Sequence changes in a computed 69-residue minibinder against a DUF2750 domain-containing protein

The target, a DUF2750 domain-containing protein from Gammaproteobacteria, poses a mixed chemical problem. Its binding site combines an exposed strand, whose backbone can pair with a binder strand, with a greasy patch of aromatic and aliphatic side chains. Acidic residues lie at one side of that patch and a lysine at another. A binder must therefore cover nonpolar surface while satisfying charges and backbone polar groups. All structures here are computed, and the changes in binding are a structure prediction model's judgement of each interface, not measurements.

Target sequence: MATSNETRWELFVQEVAEHGLVWTIEKDGQFVTSNNRHGTKCFPWWSSRERVIAQINQVPAYTGYIQSGYEWRTFLDEWVPSLRQAKCLLGVNYSGKTNVGLDLPIDEVINAVKMARSNLG
Starting binder sequence: SEEREKEIERLIHKKAPRRLLKKGFKLEEESGSAEEVEDGIEIISLSKEEYEEVMREVVEEVLEELKSQ

In the starting model, binder helix 1 lay over target residues Phe31, Phe43, Tyr70, Trp79 and Ser82, with binder Arg18 near target Asp77 and Glu78. Binder strand 2 paired with the target strand through Glu42 and Ile44. Each mutant below was compared with the parent sequence, meaning the best design up to that point.

1. The first mutant was R18L/V37F. On helix 1, Arg18 hydrogen-bonded to the backbone of target Asp77 and packed against Glu78; Val37, on strand 1, made only slight contact with target Ala61. The pair is predicted to be strongly harmful, and the model found no placement it could trust, so no new contacts can be described. Leucine can offer neither the charge nor the hydrogen bond of arginine, which may have contributed.

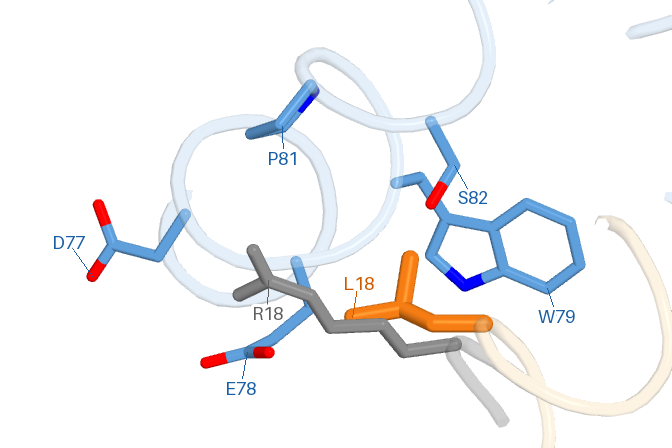
R18L, with the old side chain in gray, the new one in orange and target residues Asp77, Glu78, Trp79, Pro81 and Ser82 in blue. Dashes in these pictures mark polar contacts in a single prediction; the text goes by what most predictions agree on, which may be fewer bonds.

2. The next mutant, K14Y/L21Q/E42L/I44R, altered both binding elements. Lys14 packed on target Thr74, and Leu21 sat against Phe31, Phe43, Trp79 and Ser82. Glu42 paired its backbone with Thr33, hydrogen-bonded to Asn35 and formed a salt bridge with Lys41; Ile44 paired with the backbone of Phe31 and packed on Thr33. Together the swaps are predicted to be strongly harmful, with no dependable pose. A likely factor is polar glutamine facing the target's aromatic residues, though any of the four could be to blame.

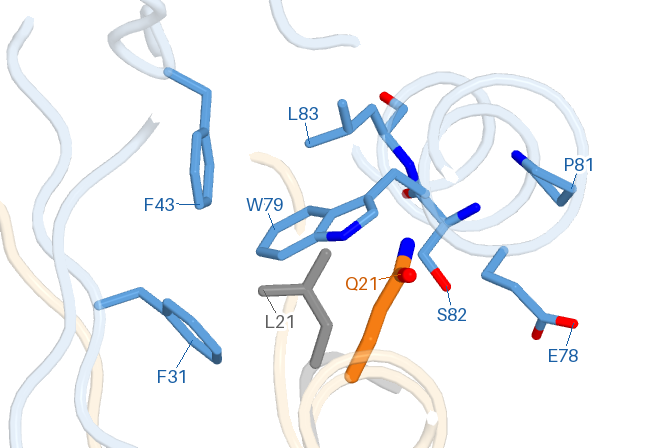
L21Q, laid onto the earlier design's pose, with target residues Phe31, Phe43, Glu78, Trp79, Pro81, Ser82 and Leu83.

3. S45T was a single swap on strand 2, where Ser45 packed on target Gln30. It is predicted to be harmful, though less severely than the two mutants before it. Thr45 made only marginal contact with Gln30, and binder Glu38 lost both its hydrogen bond to the backbone of Ala61 and its packing there. Threonine is slightly larger than serine, and this small spot may not have accommodated the difference.

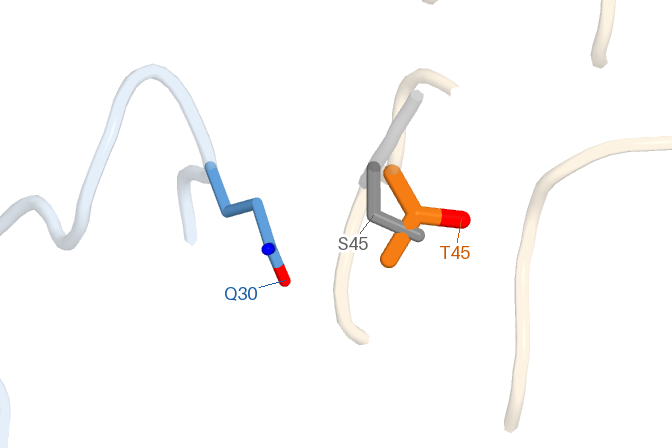
S45T beside target residue Gln30.

4. P17S/R18N/E28K/I43V was built on the unchanged starting design. Pro17 packed on target Tyr70 and Trp79, Arg18 held the Asp77 backbone and Glu78, Glu28 formed a salt bridge with Lys41, and Ile43 packed on Gln30. The combination is predicted to be strongly harmful, and its interface could not be modelled with confidence. Lysine at position 28 would set like charge against target Lys41, a plausible contributor among several.

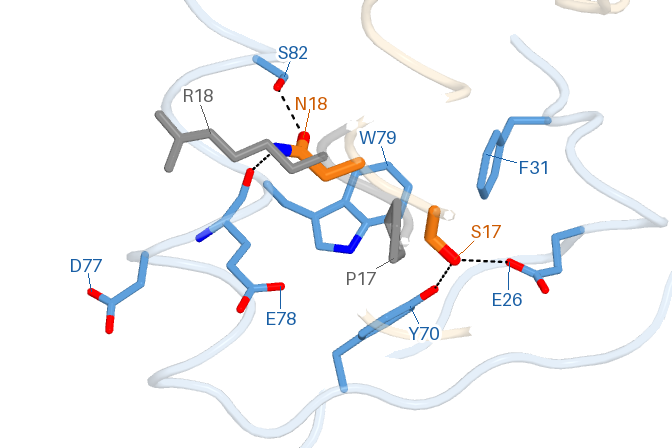
P17S and R18N, with target residues Glu26, Phe31, Tyr70, Asp77, Glu78, Trp79 and Ser82.

5. R18K/L20Y/K23F/I43V kept a positive charge at position 18. Arg18 had its contacts with Asp77 and Glu78, Leu20 packed on target Phe31, Lys23 had no steady contact, and Ile43 packed on Gln30. Strongly harmful is again the prediction, without a reliable pose. Tyrosine is bulkier and more polar than leucine, so it may have suited the Phe31 contact less well; the mutant cannot show which swap mattered.

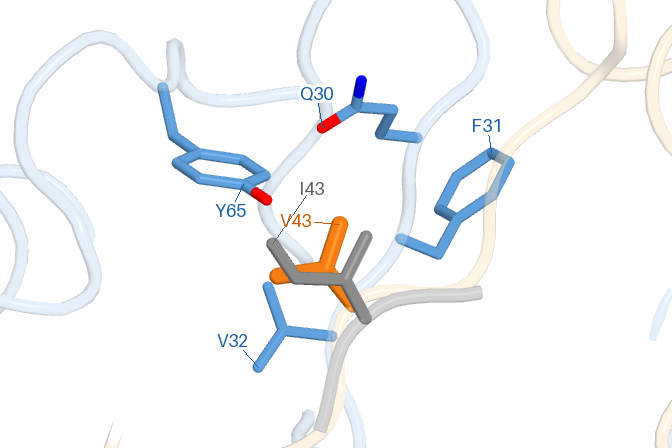
I43V, with target residues Gln30, Phe31, Val32 and Tyr65.

6. H13F/R18K/G24A/E28M changed four helix 1 positions. His13 hydrogen-bonded to the backbone of target Gly69 and packed on Tyr70; Arg18 and Glu28 engaged Asp77, Glu78 and Lys41 as before; Gly24 touched nothing steadily. This mutant, too, is predicted to be strongly harmful, and no firm contacts emerged. Phenylalanine could stack on Tyr70 but has no side-chain group to replace histidine's hydrogen bond, one possible cause.

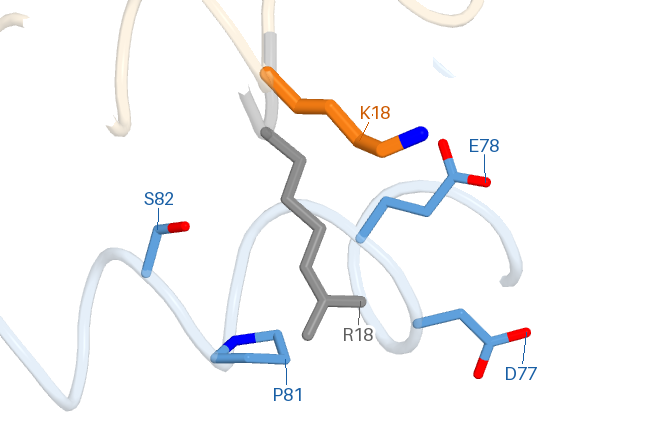
R18K, with target residues Asp77, Glu78, Pro81 and Ser82.

7. E7K/D39E/E42Y/I44L left the starting helix 1 contact residues alone. Glu7 and Asp39 had no steady target contact, while Glu42 and Ile44 held the strand pairing described above. The mutant is predicted to be helpful, so all four swaps passed into the parent sequence. Tyr42 kept its backbone bond to Thr33 and packed on Ser34 and Asn35, giving up the salt bridge to Lys41. Leu44 kept its backbone bond to Phe31 and packed on that residue. Tyrosine's larger surface may have helped, but the swaps were not separated.

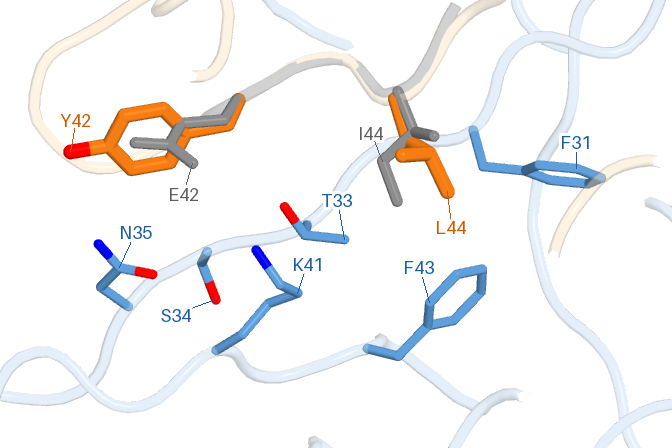
E42Y and I44L, with target residues Phe31, Thr33, Ser34, Asn35, Lys41 and Phe43.

8. E39D/Y42E/V62A/S68K restored the original residues at positions 39 and 42 and altered two on helix 2. Tyr42 had its contacts with Thr33, Ser34 and Asn35; the other three residues touched nothing steadily. The outcome is predicted to be plainly harmful. Glu42 now only grazed Thr33, and contacts from binder Phe25 to Leu83, Glu28 to Lys41 and Glu38 to the Ala61 backbone disappeared, despite small gains by Leu20 and Leu27. Loss of tyrosine's broad aromatic surface is a reasonable suspect, not a proven one.

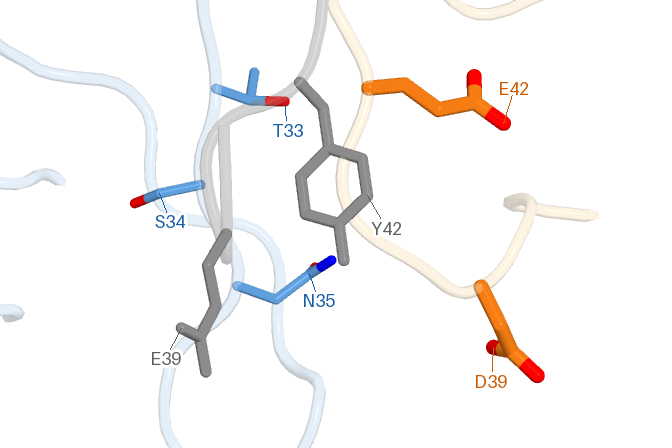
Y42E and E39D, with target residues Thr33, Ser34 and Asn35.

9. R18N tested position 18 alone. In the current parent sequence, Arg18 formed a salt bridge with target Glu78, packed on it and shared a backbone hydrogen bond with it. This lone swap is predicted to be strongly harmful. Asn18 still packed on Glu78 and gained a hydrogen bond to Ser82, but Phe25 lost its packing on Phe43. Asparagine is shorter and uncharged, so it cannot form the salt bridge, which probably accounts for part of the loss.

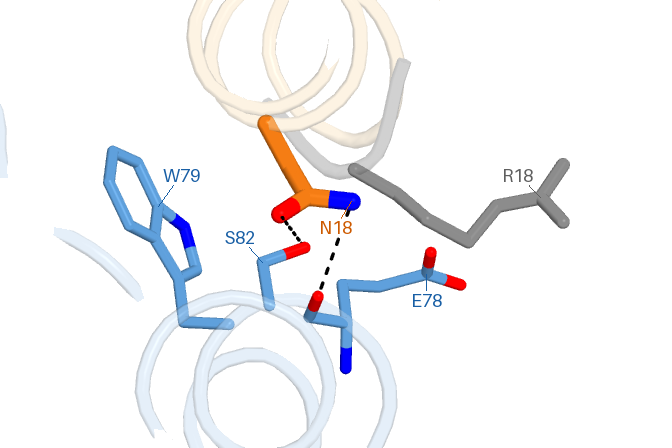
R18N, with target residues Glu78, Trp79 and Ser82.

10. H13F/I43V paired two swaps already seen in larger sets. His13 bonded to the Gly69 backbone and packed on Tyr70, while Ile43 packed on Gln30. The pair is predicted to be strongly harmful, with no confident arrangement at the interface. The missing hydrogen bond from position 13 may again be involved, but valine's smaller side chain at 43 cannot be excluded.

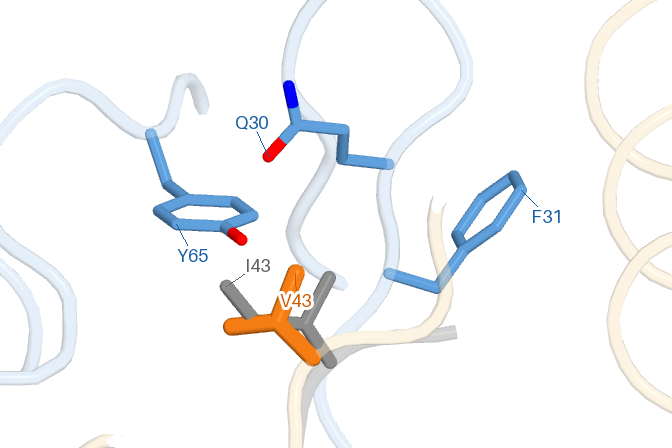
I43V, with target residues Gln30, Phe31 and Tyr65.

11. E60K replaced an acidic residue with a basic one on helix 2, at a position without steady target contact. On its own, the swap is predicted to be helpful, and Lys60 joined the parent sequence. It touched the target no more than Glu60 had, and no other contact changed. The contacts therefore do not explain the gain.

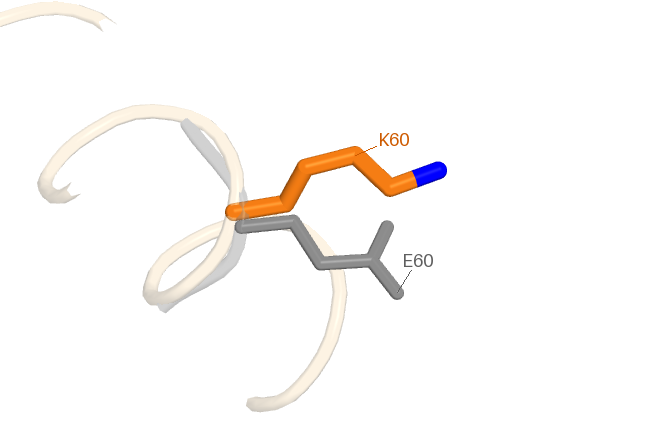
E60K, at a position with no target residue close enough to be drawn.

12. G24V/E35K changed one residue on helix 1 and one on strand 1, neither with a steady contact beforehand. The mutant is predicted to be helpful, and both swaps were carried forward. Val24 packed on target Phe31, while Lys35 remained without contact. Elsewhere, Gly40 and Leu46 gained backbone hydrogen bonds to Asn35 and Gly29, and Leu44 shifted its packing from Phe31 to Thr33. Valine offers Phe31 a nonpolar side chain that glycine lacks, a likely benefit, although E35K was not tested apart.

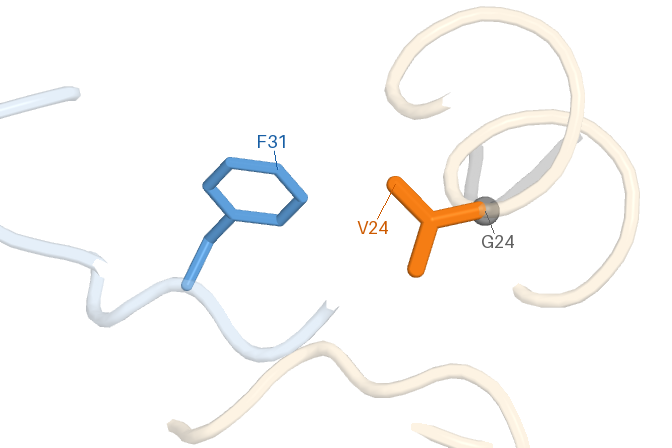
G24V beside target residue Phe31.

13. P17V/E38Q touched two established contacts: Pro17 with Tyr70 and Trp79, and Glu38 with Ala61, including its backbone. The combination is predicted to be strongly harmful. Yet Val17 still packed on both aromatic residues, and Gln38 kept its hydrogen bond and packing. The losses lay nearby: His13 to the Gly69 backbone, Arg18's backbone bond to Glu78, and Leu21 to Phe43. The direct contacts at 17 and 38 do not explain the result.

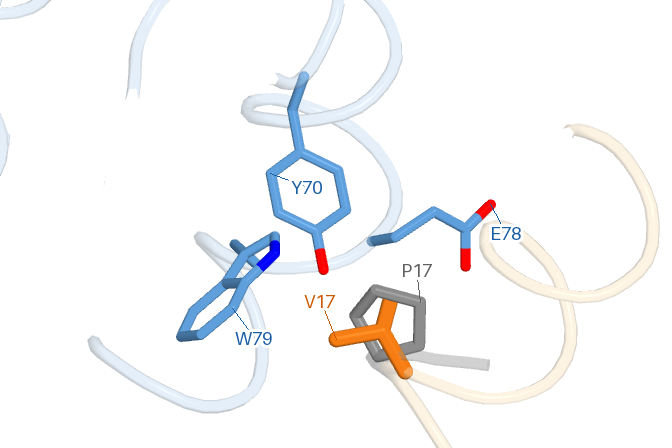
P17V, with target residues Tyr70, Glu78 and Trp79.

14. R18L/F25W returned to two busy helix 1 positions. Arg18 engaged Asp77 and Glu78, and Phe25 was surrounded by target Lys41, Phe43, Ser82, Leu83, Ala86 and Cys88. Predicted to be strongly harmful, the mutant yielded no trustworthy pose. Tryptophan keeps the aromatic character but is larger than phenylalanine, so crowding is possible; the loss of arginine's charge is an equally fair suspicion.

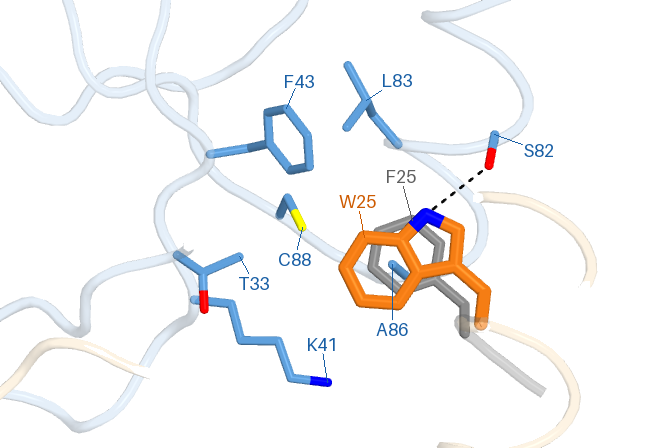
F25W, with target residues Thr33, Lys41, Phe43, Ser82, Leu83, Ala86 and Cys88.

15. L21A/K22Y/F25M/I43M altered three helix positions and one strand position. Leu21 packed on Phe31, Phe43, Trp79 and Ser82; Lys22 only brushed Ser82; Phe25 filled the pocket just described; Ile43 now packed on Tyr65. The set is predicted to be strongly harmful, and its contacts could not be resolved. Alanine is much smaller than leucine and would cover less of the greasy patch, which may be part of the reason.

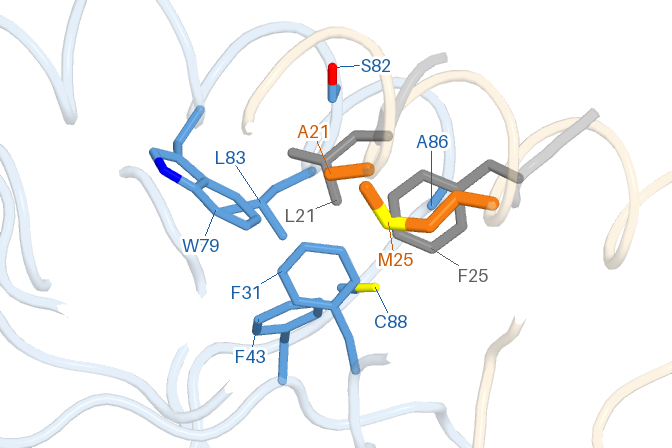
F25M and L21A, with target residues Phe31, Phe43, Trp79, Ser82, Leu83, Ala86 and Cys88.

16. H13F/R19A/F25M/V37D combined two contact residues, His13 and Phe25, with Arg19, which had no steady contact, and Val37, which lightly met Ala61. Once more the prediction is strongly harmful, with no settled interface. Methionine is nonpolar but lacks phenylalanine's aromatic ring, a possible weakness beside Phe43. The other three swaps remain candidates.

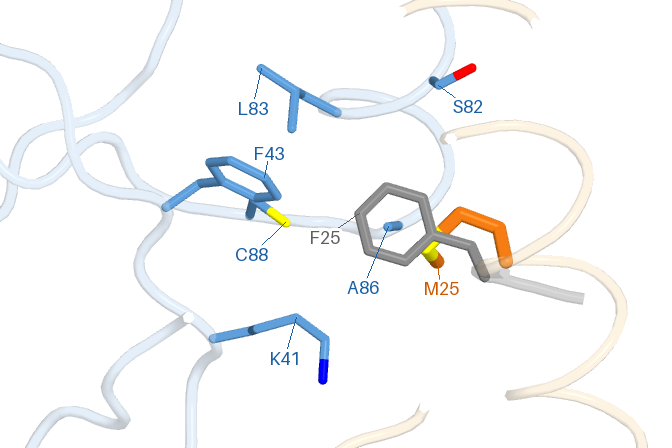
F25M, laid onto the earlier design's pose, with target residues Lys41, Phe43, Ser82, Leu83, Ala86 and Cys88.

17. P17Y/S45N changed Pro17, packed on Tyr70 and Trp79, and Ser45, packed on Gln30. The two together are predicted to be strongly harmful, and the model gave no pose worth interpreting. Both new side chains are larger than the old ones, so poor fit is a reasonable inference at either place.

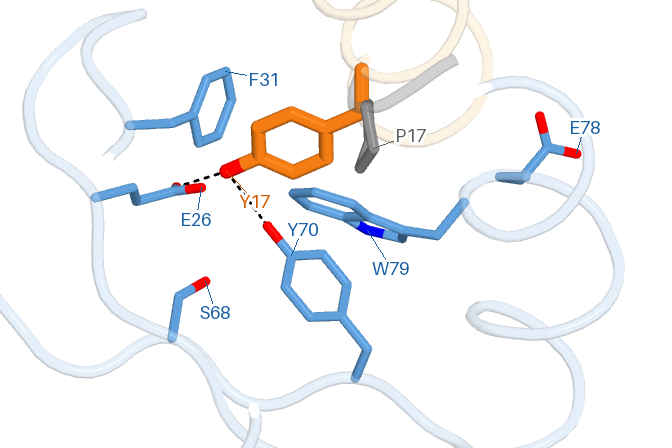
P17Y, with target residues Glu26, Phe31, Ser68, Tyr70, Glu78 and Trp79.

18. K22Q was a single swap at a helix 1 residue that only skimmed target Ser82. It is predicted to be harmless, with no appreciable change, and the parent sequence stayed as it was. Gln22 met Ser82 just as lightly. With so little contact at stake, losing lysine's charge apparently cost nothing.

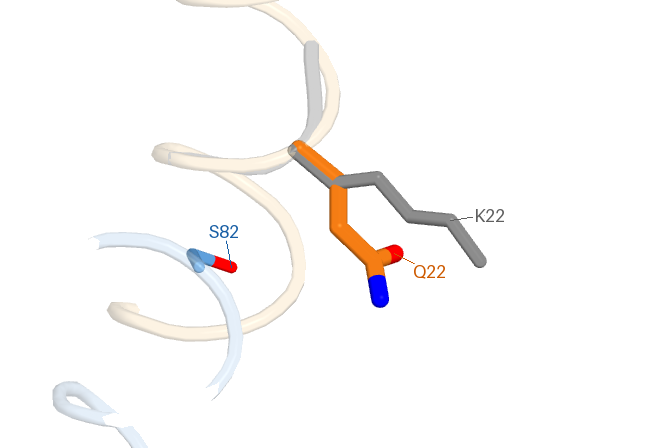
K22Q beside target residue Ser82.

The best design overall was the G24V/E35K mutant, which also carries E7K, D39E, E42Y, I44L and E60K. Its interface was modelled with confidence, and its binding is predicted to be far better than that of the starting design.

Final binder sequence: SEEREKKIERLIHKKAPRRLLKKVFKLEEESGSAKEVEEGIYILSLSKEEYEEVMREVVKEVLEELKSQ

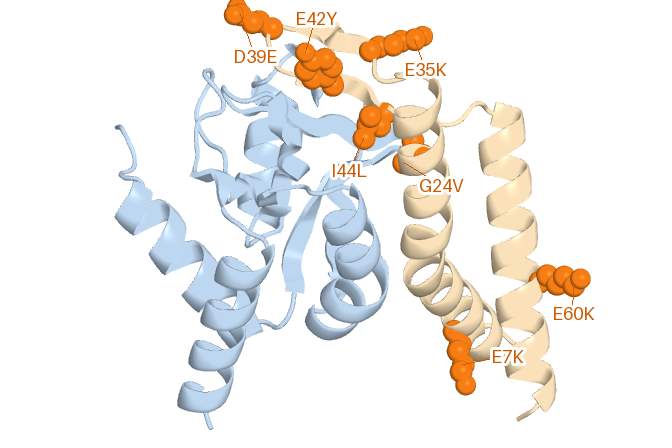
The whole final complex, with the target in pale blue, the binder in pale orange and the side chains that differ from the start as orange spheres.

The predictions favor a binder whose helix 1 covers the target's greasy patch while meeting its acidic edge. Arginine at position 18, facing Asp77 and Glu78, has the clearest support: asparagine alone was strongly harmful, and leucine and lysine failed in combinations. Leucine at 21 and phenylalanine at 25 supply nonpolar bulk around Phe31, Phe43, Trp79 and Leu83; every set that replaced either did badly, though none isolated them. The same caution applies to His13 and Pro17, which meet Tyr70 and are best kept. Valine at 24 is favored for its added contact with Phe31, though it arrived with E35K.

On strand 2, the target wants backbone pairing at Thr33 and Phe31. Tyrosine at 42 and leucine at 44 came with a gain, and a set that reversed Tyr42 came with a loss, but companions changed both times. Serine at 45 should stay small, since even threonine alone was harmful. Ile43 is prudent to retain, because valine and methionine appeared only in failing sets.

What to avoid is polar or undersized side chains against the greasy patch, loss of arginine at 18, and several simultaneous changes to contact residues. Position 22 tolerates glutamine. Lysine at 60 is favored for reasons the contacts do not reveal, a reminder that contacts alone do not account for every predicted gain.